Side Chains at a Protein Surface: A Minibinder Against NinB

The target is the recombination protein NinB from Morganellaceae, and the binder is a minibinder of 72 residues.

Target sequence: MEADFLFHESTKNTAWQHLKEVLATNQPHRIIIKPWKSNRSLSQNSLMWMWNDDISKAVNKISTEHLSKDEIHEYLKELFCPVKTISVMGVVREVKSTKLLDADEMTFYLRRVEVWCVDRGIKIRIPENSDYHRRRLDNE

Starting binder sequence: SVTRREDLEAARRFGVRMIRSIARSDGGEASPKKIRRFLARFRALLFFLRANANDDDDDDEEERRRRRRRRR

Co-folded model of the target and the binder:
């Protein structure tokens, strides 16, 4: 039986469990360790759009009219995106744009969206290879 | 946590903003058909929010019953 998994400081306990299972077979195995070819981590922006799609599908289950992920995005910004001030041609404008959030602000925004989804029974995906997942654990 | 009231207030602001955006479209013209289609989607959002909101506002039903029985 072959196993292929990421070996990293964050996975070391899981890796040890796999090795204990292999030892329990009492059969010799070959272990090959090679550098991880990184798949890019899922950015917080990409995760946000993945969630907007998940939420759109959940809202639309009961209707033939389809609220788009872009409309969901605009609604969630209304709830959770902080107002930022910008200057356009010398005119001060207040805007809600997730593009203006730094990484910590985006983490906080996504945390509030996550809680909102849980409270409403919306199933969203949180991949282990996402920057949000890592930041959420680090901020614990 | 966000209450049902907060969801619905945000939905109202979202709805107004989207209708204004449709009316002011720079790349096309606002049409009654676009507005009607948005309103249908918006009603679906409102239905979802009412069905899945926290029950902090359940007292509205009780208050209506009391008014009908005693105070009119």

All structures and all changes in binding described here were computed; none was measured.

The first mutant carried two replacements in helix 1 of the starting design, D7W and A10I. Together they were predicted to weaken binding greatly. In the starting design, binder Asp7 formed a salt bridge with target Arg120 and hydrogen bonds with target Tyr75 and Trp116, one of them from its backbone to Tyr75. Binder Ala10 lay against target Tyr75, Glu78 and Leu79. The mutant could not be placed reliably on the target, so its new contacts are unknown. A likely factor is that tryptophan has no negative charge to offer Arg120, though the share owed to A10I cannot be separated. The starting design remained the current lead.

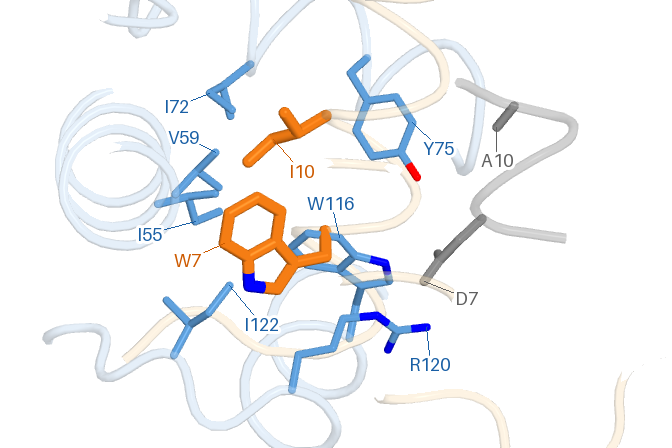
D7W and A10I laid onto the earlier pose, with the old side chains in gray, the new ones in orange, and target residues including Tyr75, Trp116 and Arg120 in blue. These views use one predicted model apiece and draw its polar contacts as dashes; the text follows the consensus of the predictions, so the two can differ.

The next mutant joined S1D, in the N-terminal loop, to D7Y in helix 1. Binding was again predicted to weaken greatly. Binder Ser1 had made only slight contact with target Asp119, while Asp7 held the charged and hydrogen-bonded contacts already described. No trustworthy position emerged for the mutant. Tyrosine can form hydrogen bonds but is normally uncharged, so loss of the salt bridge to Arg120 may have contributed. S1D may also have done harm by bringing a second acid near Asp119. Neither replacement was kept.

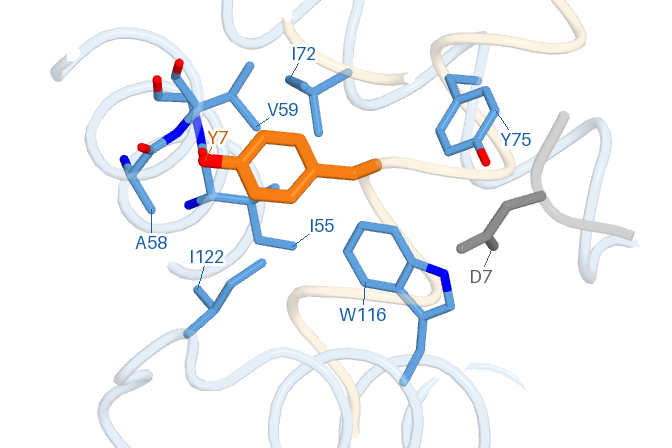
D7Y laid onto the earlier pose, near target residues including Val59, Tyr75 and Trp116.

A11S and F14W, both in helix 1, made up the following mutant, which was predicted to bind far more weakly than the current lead. Binder Ala11 had grazed target Tyr75. Binder Phe14 had a larger role, resting against target Glu71, Glu74 and Tyr75. The model gave no dependable arrangement for the pair. Perhaps the larger tryptophan ring was poorly accommodated where phenylalanine had fitted, but the two effects cannot be told apart. The lead was unchanged.

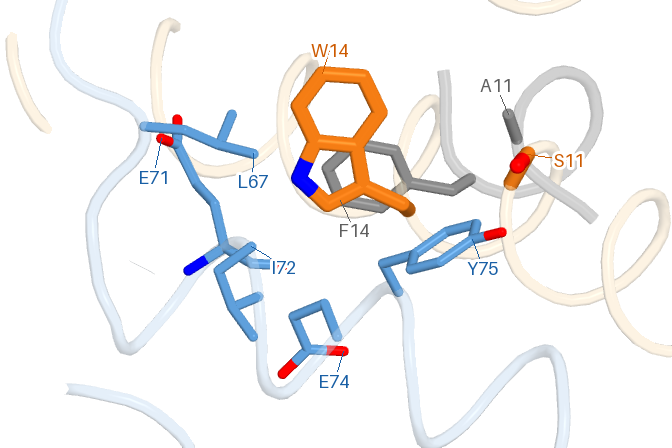
A11S and F14W laid onto the earlier pose, with target Leu67, Glu71, Ile72, Glu74 and Tyr75.

M18K was a single replacement in helix 1, and it was predicted to weaken binding greatly. Binder Met18 had lain against target Glu74; Lys18 instead lay against target Glu71. Elsewhere, binder Leu49 gained contact with target Trp116, but binder Arg17 lost both its hydrogen bond to the backbone of Glu74 and its salt bridge with that residue. A positive charge near target acids might seem favorable, yet the loss of Arg17's contacts probably outweighed it. Met18 stayed in the lead.

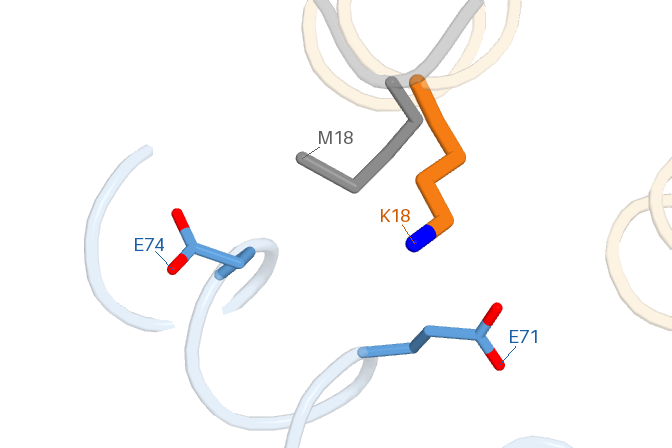
M18K near target Glu71 and Glu74.

In the next mutant, R17L altered the neighboring residue of helix 1. The predicted effect was a large weakening of binding. Binder Arg17 had formed salt bridges with target Glu74 and Glu78 and a hydrogen bond to the backbone of Glu74. Leu17 kept only contact with Glu78. Binder Met18 also lost its contact with Glu74, while binder Arg13 gained a hydrogen bond to the backbone of Glu78 but came close to the like-charged target Lys96. The simplest inference is that uncharged leucine could not replace arginine's attraction to two acids. Arg17 was retained.

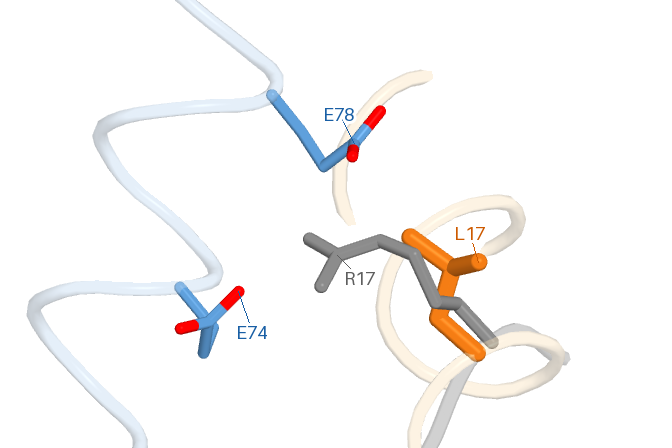
R17L beside target Glu74 and Glu78.

M18Y in helix 1 was then combined with F48P in helix 2. This mutant, too, was predicted to bind far more weakly. Binder Met18 had contacted target Glu74, and binder Phe48 had covered target Val59 and Ile122, both nonpolar. The mutant's placement was too uncertain to read new contacts from it. Proline commonly disrupts helices, which may have mattered at position 48, but M18Y could also have contributed. The current lead kept both original residues.

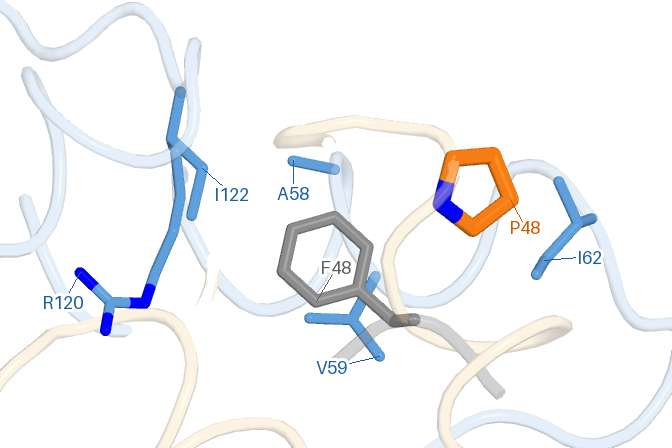
F48P laid onto the earlier pose, near target Ala58, Val59, Ile62, Arg120 and Ile122.

F14Y in helix 1 and N54D in the C-terminal loop formed the next pair, predicted to weaken binding plainly rather than drastically. Tyr14 still lay against target Glu74 and Tyr75, but exchanged contact with Glu71 for contact with Glu78. Binder Asn54 had brushed target Asp119; Asp54 had no lasting contact. Binder Arg41, Phe48 and Leu49 picked up contacts with target Glu71, Ile62 and Trp116 respectively. Those gains did not bring a predicted benefit. Repulsion between Asp54 and Asp119 is one possible reason, although F14Y was present as well. Neither change was carried forward.

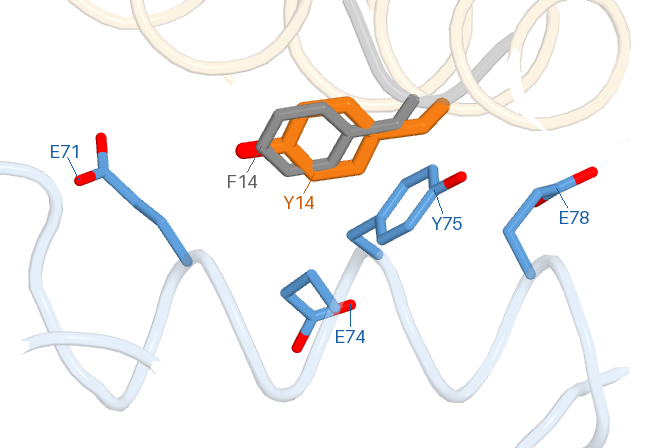
F14Y near target Glu71, Glu74, Tyr75 and Glu78.

Two replacements in helix 2, R41L and F48Q, came next, and binding was predicted to weaken greatly. Binder Arg41 had formed a salt bridge with target Glu71 and lain against target Glu65, His66 and Leu67. Binder Phe48 had contacted Val59 and Ile122. No firm position could be assigned to the mutant. The pair removed a positive charge near acids and put a polar side chain among nonpolar ones, either of which may have been costly. The lead stayed as it was.

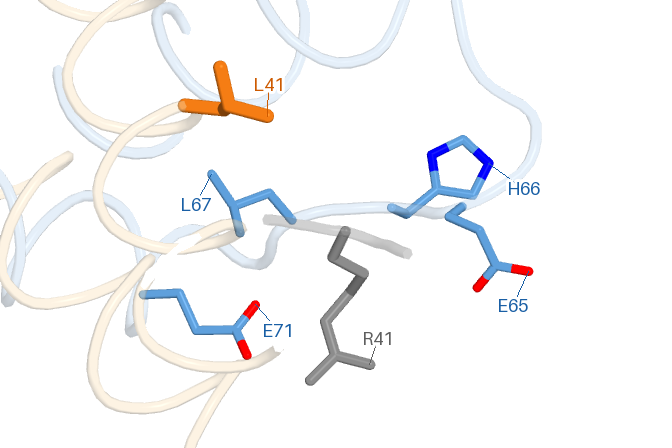
R41L laid onto the earlier pose, with target Glu65, His66, Leu67 and Glu71.

N52F, near the end of helix 2, was made alone. It was predicted to weaken binding greatly. Binder Asn52 had lain against target Arg120, and Phe52 did the same. The recorded contacts therefore do not explain the size of the loss. Phenylalanine is larger and lacks asparagine's polar group, but which difference mattered is unclear. Asn52 remained.

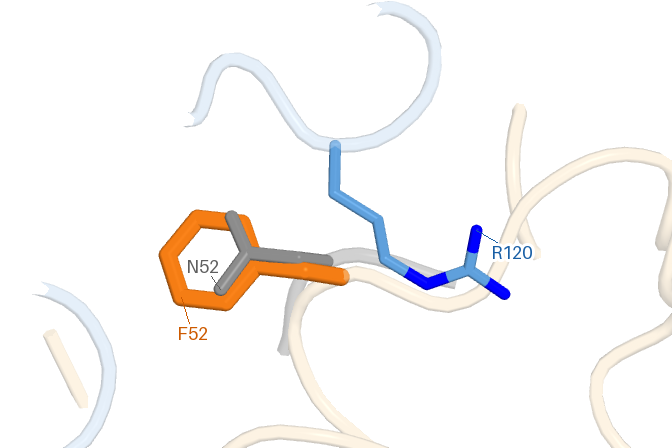
N52F beside target Arg120.

The next mutant paired S21R in helix 1 with F47L in helix 2, and was predicted to strengthen binding plainly. Binder Ser21 had no lasting contact with the target; Arg21 formed a salt bridge with target Glu74. Binder Phe47 had lain against target Ile62, whereas Leu47 had no steady contact. The new attraction between opposite charges may account for some of the gain, but the replacements were not separated. Both were carried forward, so the current lead now had Arg21 and Leu47.

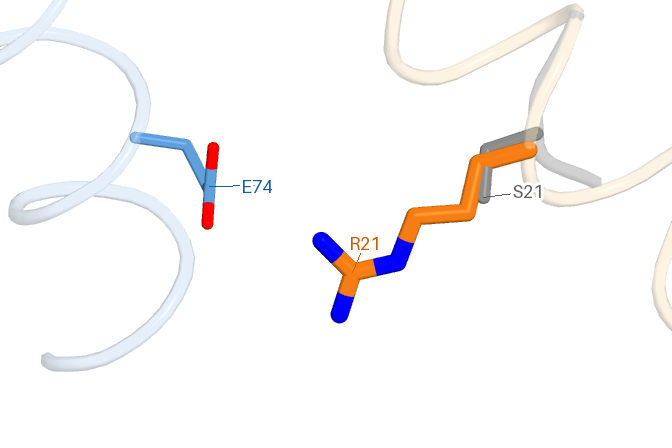
S21R near target Glu74.

On this new lead, F38Y and L45Y changed two positions in helix 2. The predicted result was much weaker binding. Binder Phe38 had made slight contact with target Glu71, and binder Leu45 had lain against target Leu67 and Tyr75. The mutant had no reliable modelled position. Tyrosine is larger and more polar than leucine, so it may have suited the setting of Leu45 less well, though F38Y cannot be excluded as a cause. Both original residues were kept.

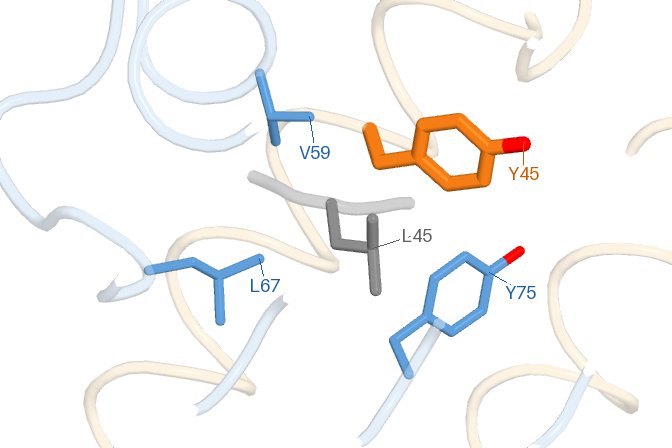
L45Y laid onto the earlier pose, near target Val59, Leu67 and Tyr75.

A11R in helix 1 accompanied L45I in helix 2 in the following mutant, also predicted to weaken binding greatly. Binder Ala11 had touched target Tyr75 only lightly, and Leu45 had contacted Leu67 and Tyr75. Here again the placement was not dependable. Isoleucine is nonpolar like leucine but differs in shape, while arginine adds both bulk and charge at position 11. The contacts do not show which change was responsible, and the lead was unaltered.

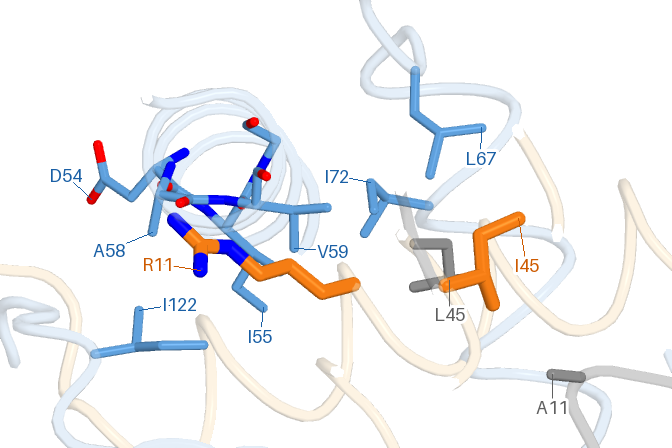
L45I and A11R laid onto the earlier pose, with target residues including Val59, Leu67 and Ile122.

A11F in helix 1 and R41E in helix 2 were then introduced together. Binding was predicted to weaken greatly. Before the change, Ala11 made its slight contact with Tyr75, while binder Arg41 lay against target Glu65, His66, Leu67 and Glu71 and formed a salt bridge with Glu71. The model left the mutant's position unresolved. R41E replaced a positive charge with a negative one beside target acids, so repulsion is a plausible cause, with an unknown contribution from A11F. Neither was adopted.

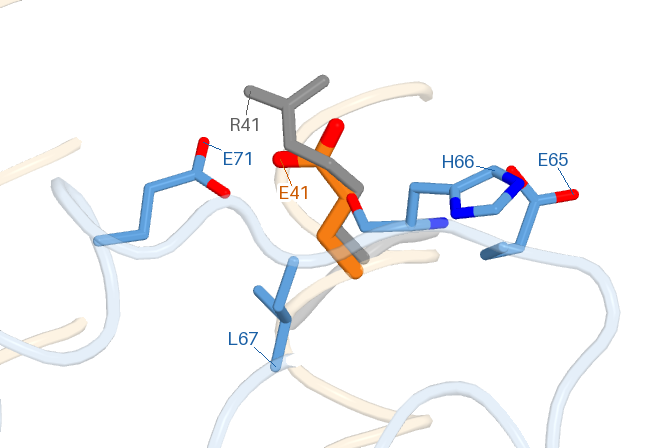
R41E near target Glu65, His66, Leu67 and Glu71.

N52H at the end of helix 2 and D55A in the C-terminal loop made up the next mutant. Its predicted binding was about the same as the lead's. Binder Asn52 touched target Arg120 lightly in this lead, and His52 made fuller contact with it. Position 55 had no steady target contact before or after. The added contact brought no clear predicted gain, possibly because histidine offered little that asparagine did not. The lead kept Asn52 and Asp55.

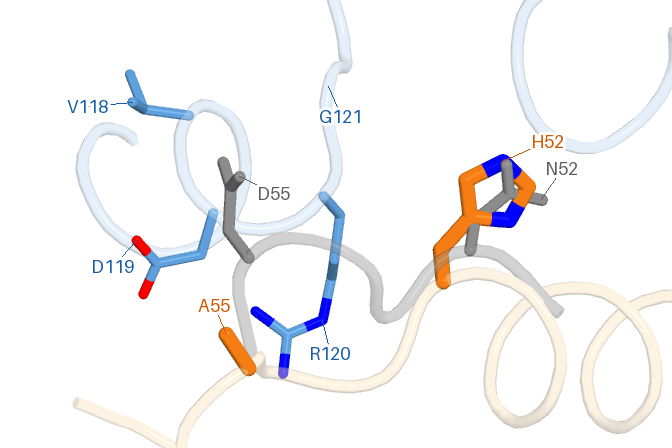
N52H and D55A near target Val118, Asp119, Arg120 and Gly121.

F48T was a single replacement in helix 2. It was predicted to weaken binding greatly. Phe48 had rested on target Val59 and Ile122, but the mutant could not be positioned with confidence. Threonine is smaller and more polar than phenylalanine, so it probably covered these nonpolar residues less well. Phe48 stayed in place.

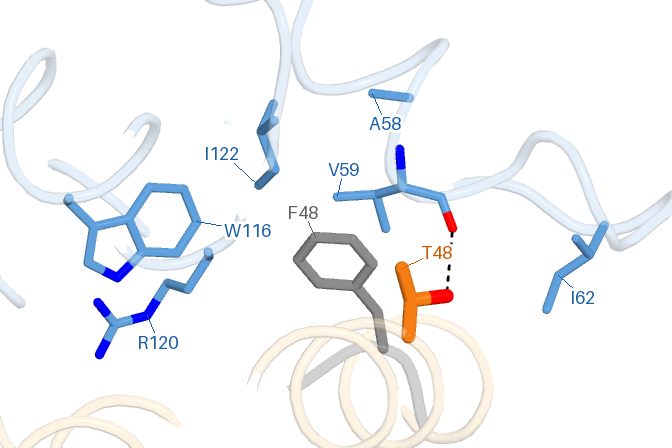
F48T near target residues including Val59, Ile62, Trp116 and Ile122.

R41W and L49I, both in helix 2, followed as a pair, with a large predicted weakening of binding. Arg41 had its salt bridge with Glu71 and its contacts with Glu65, His66 and Leu67; binder Leu49 had lain against target Tyr75. The resulting arrangement was uncertain. Tryptophan supplies bulk but no positive charge, which may have been the main shortcoming at position 41, although L49I was changed too. The lead was retained.

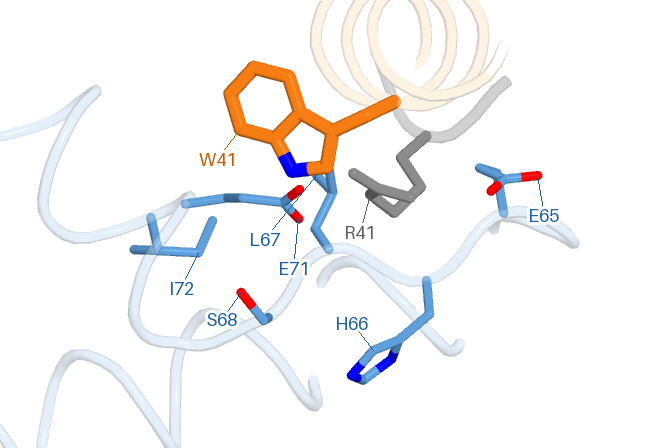
R41W near target residues including Glu65, His66, Leu67 and Glu71.

N52Y put another aromatic residue at the end of helix 2, and was predicted to weaken binding plainly. Asn52 had only lightly touched Arg120. Tyr52 lay against both Asp119 and Arg120 of the target, but binder Leu49 lost its contact with target Tyr75. That loss may have offset the local gain. Asn52 was kept once more.

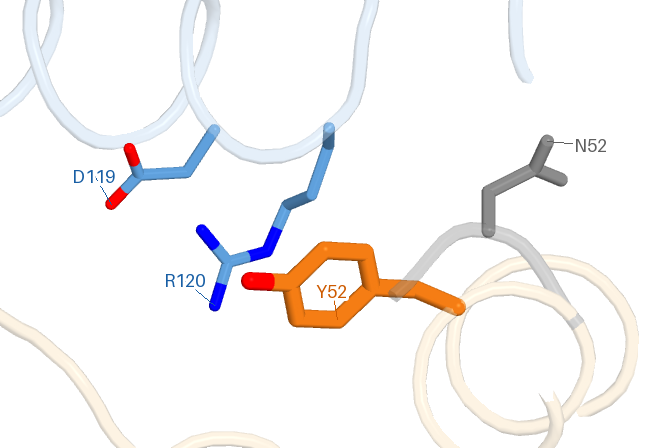
N52Y near target Asp119 and Arg120.

A53S, in the loop after helix 2, was made alone, and was predicted to strengthen binding plainly. Binder Ala53 had no steady target contact; Ser53 made slight contact with target Arg120. Binder Ser1 also gained a hydrogen bond to target Asp119, and binder Phe48 gained contact with Arg120. The small polar side chain may have suited this charged area better than alanine. The current lead now carried Ser53 along with Arg21 and Leu47.

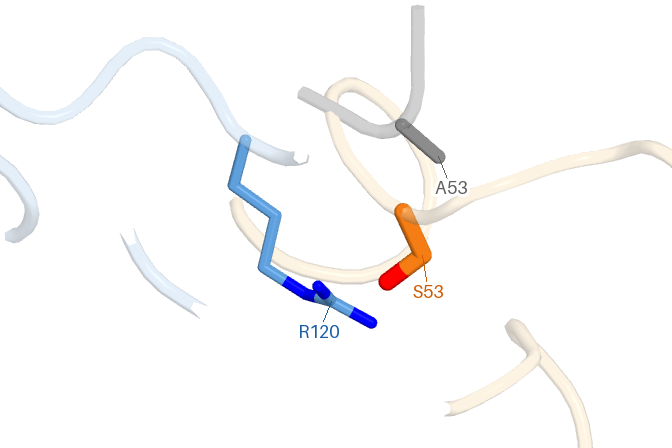
A53S near target Arg120.

The next mutant joined A11L in helix 1 to N54P in the C-terminal loop. Together they were predicted to strengthen binding plainly. Ala11 had contacted target Tyr75, and Leu11 did so as well. Asn54 had touched Arg120 lightly, while Pro54 lay against Asp119. Binder Arg41 gained contact with Glu71, and Phe48 lost its contact with Arg120. Leucine's larger nonpolar side chain may have helped beside Tyr75, but the benefit cannot be divided between the two replacements. Both entered the lead.

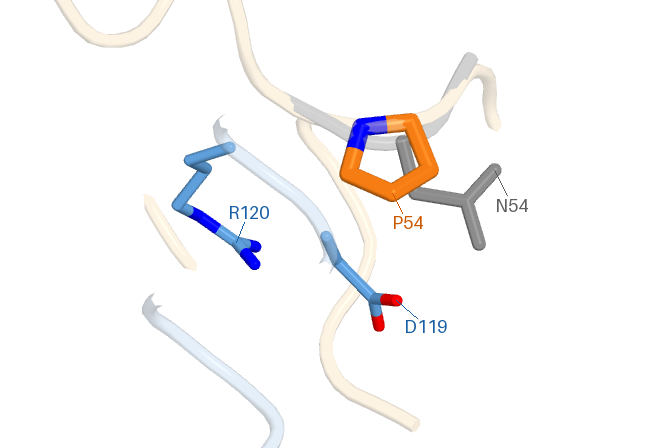
N54P near target Asp119 and Arg120.

With no further mutants, this was the best design overall. It carried A11L, S21R, F47L, A53S and N54P, and was predicted to bind far more strongly than the starting design.

Final binder sequence: SVTRREDLEALRRFGVRMIRRIARSDGGEASPKKIRRFLARFRALLLFLRANSPDDDDDDEEERRRRRRRRR

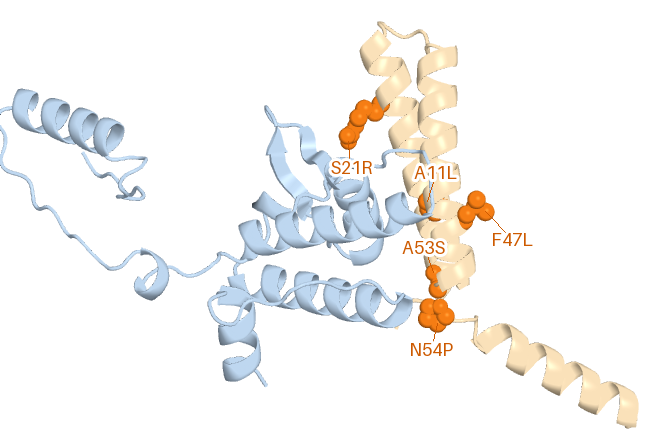
The whole final complex, with the target in pale blue, the binder in pale orange, and the side chains that differ from the start shown as orange spheres.

The predictions favor a binder that matches the target's charges. Target Glu71, Glu74 and Glu78 were met by binder arginines: Arg41 with Glu71, Arg17 with Glu74 and Glu78, Arg13 with Glu78, and Arg21 with Glu74. Arg17 has the clearest support, because R17L alone was predicted to be costly. Leucine, glutamate and tryptophan at position 41 all appeared in much weaker predicted binders, but always beside another change. On the other side of the charge balance, Asp7 paired with target Arg120, and both aromatic replacements there accompanied large predicted losses, again in pairs. Arg13 was never varied.

Nonpolar contacts appear equally important. Position 48 favors phenylalanine against Val59, Ile62 and Ile122; threonine alone was predicted to be much worse, and glutamine and proline fared no better in pairs. Leucine at position 45, against Val59, Leu67 and Tyr75, is favored more tentatively, since tyrosine and isoleucine were tried only in combinations. Phenylalanine at position 14 and methionine at position 18 are also worth keeping, with M18K the one isolated warning among their variants.

Near target Asp119 and Arg120, small changes in the binder's loop can matter. Serine at position 53 has support from a single replacement, while proline at position 54 was helpful only in company with A11L. At position 52, asparagine is a sound choice: histidine was predicted to be neutral alongside D55A, but phenylalanine and tyrosine weakened predicted binding on their own. Tyr52 did so despite touching more of the target, a reminder that added contact is not necessarily added affinity. What the predictions advise avoiding is the loss of a matched charge, polar substitution at Phe48, and large aromatic rings at position 52.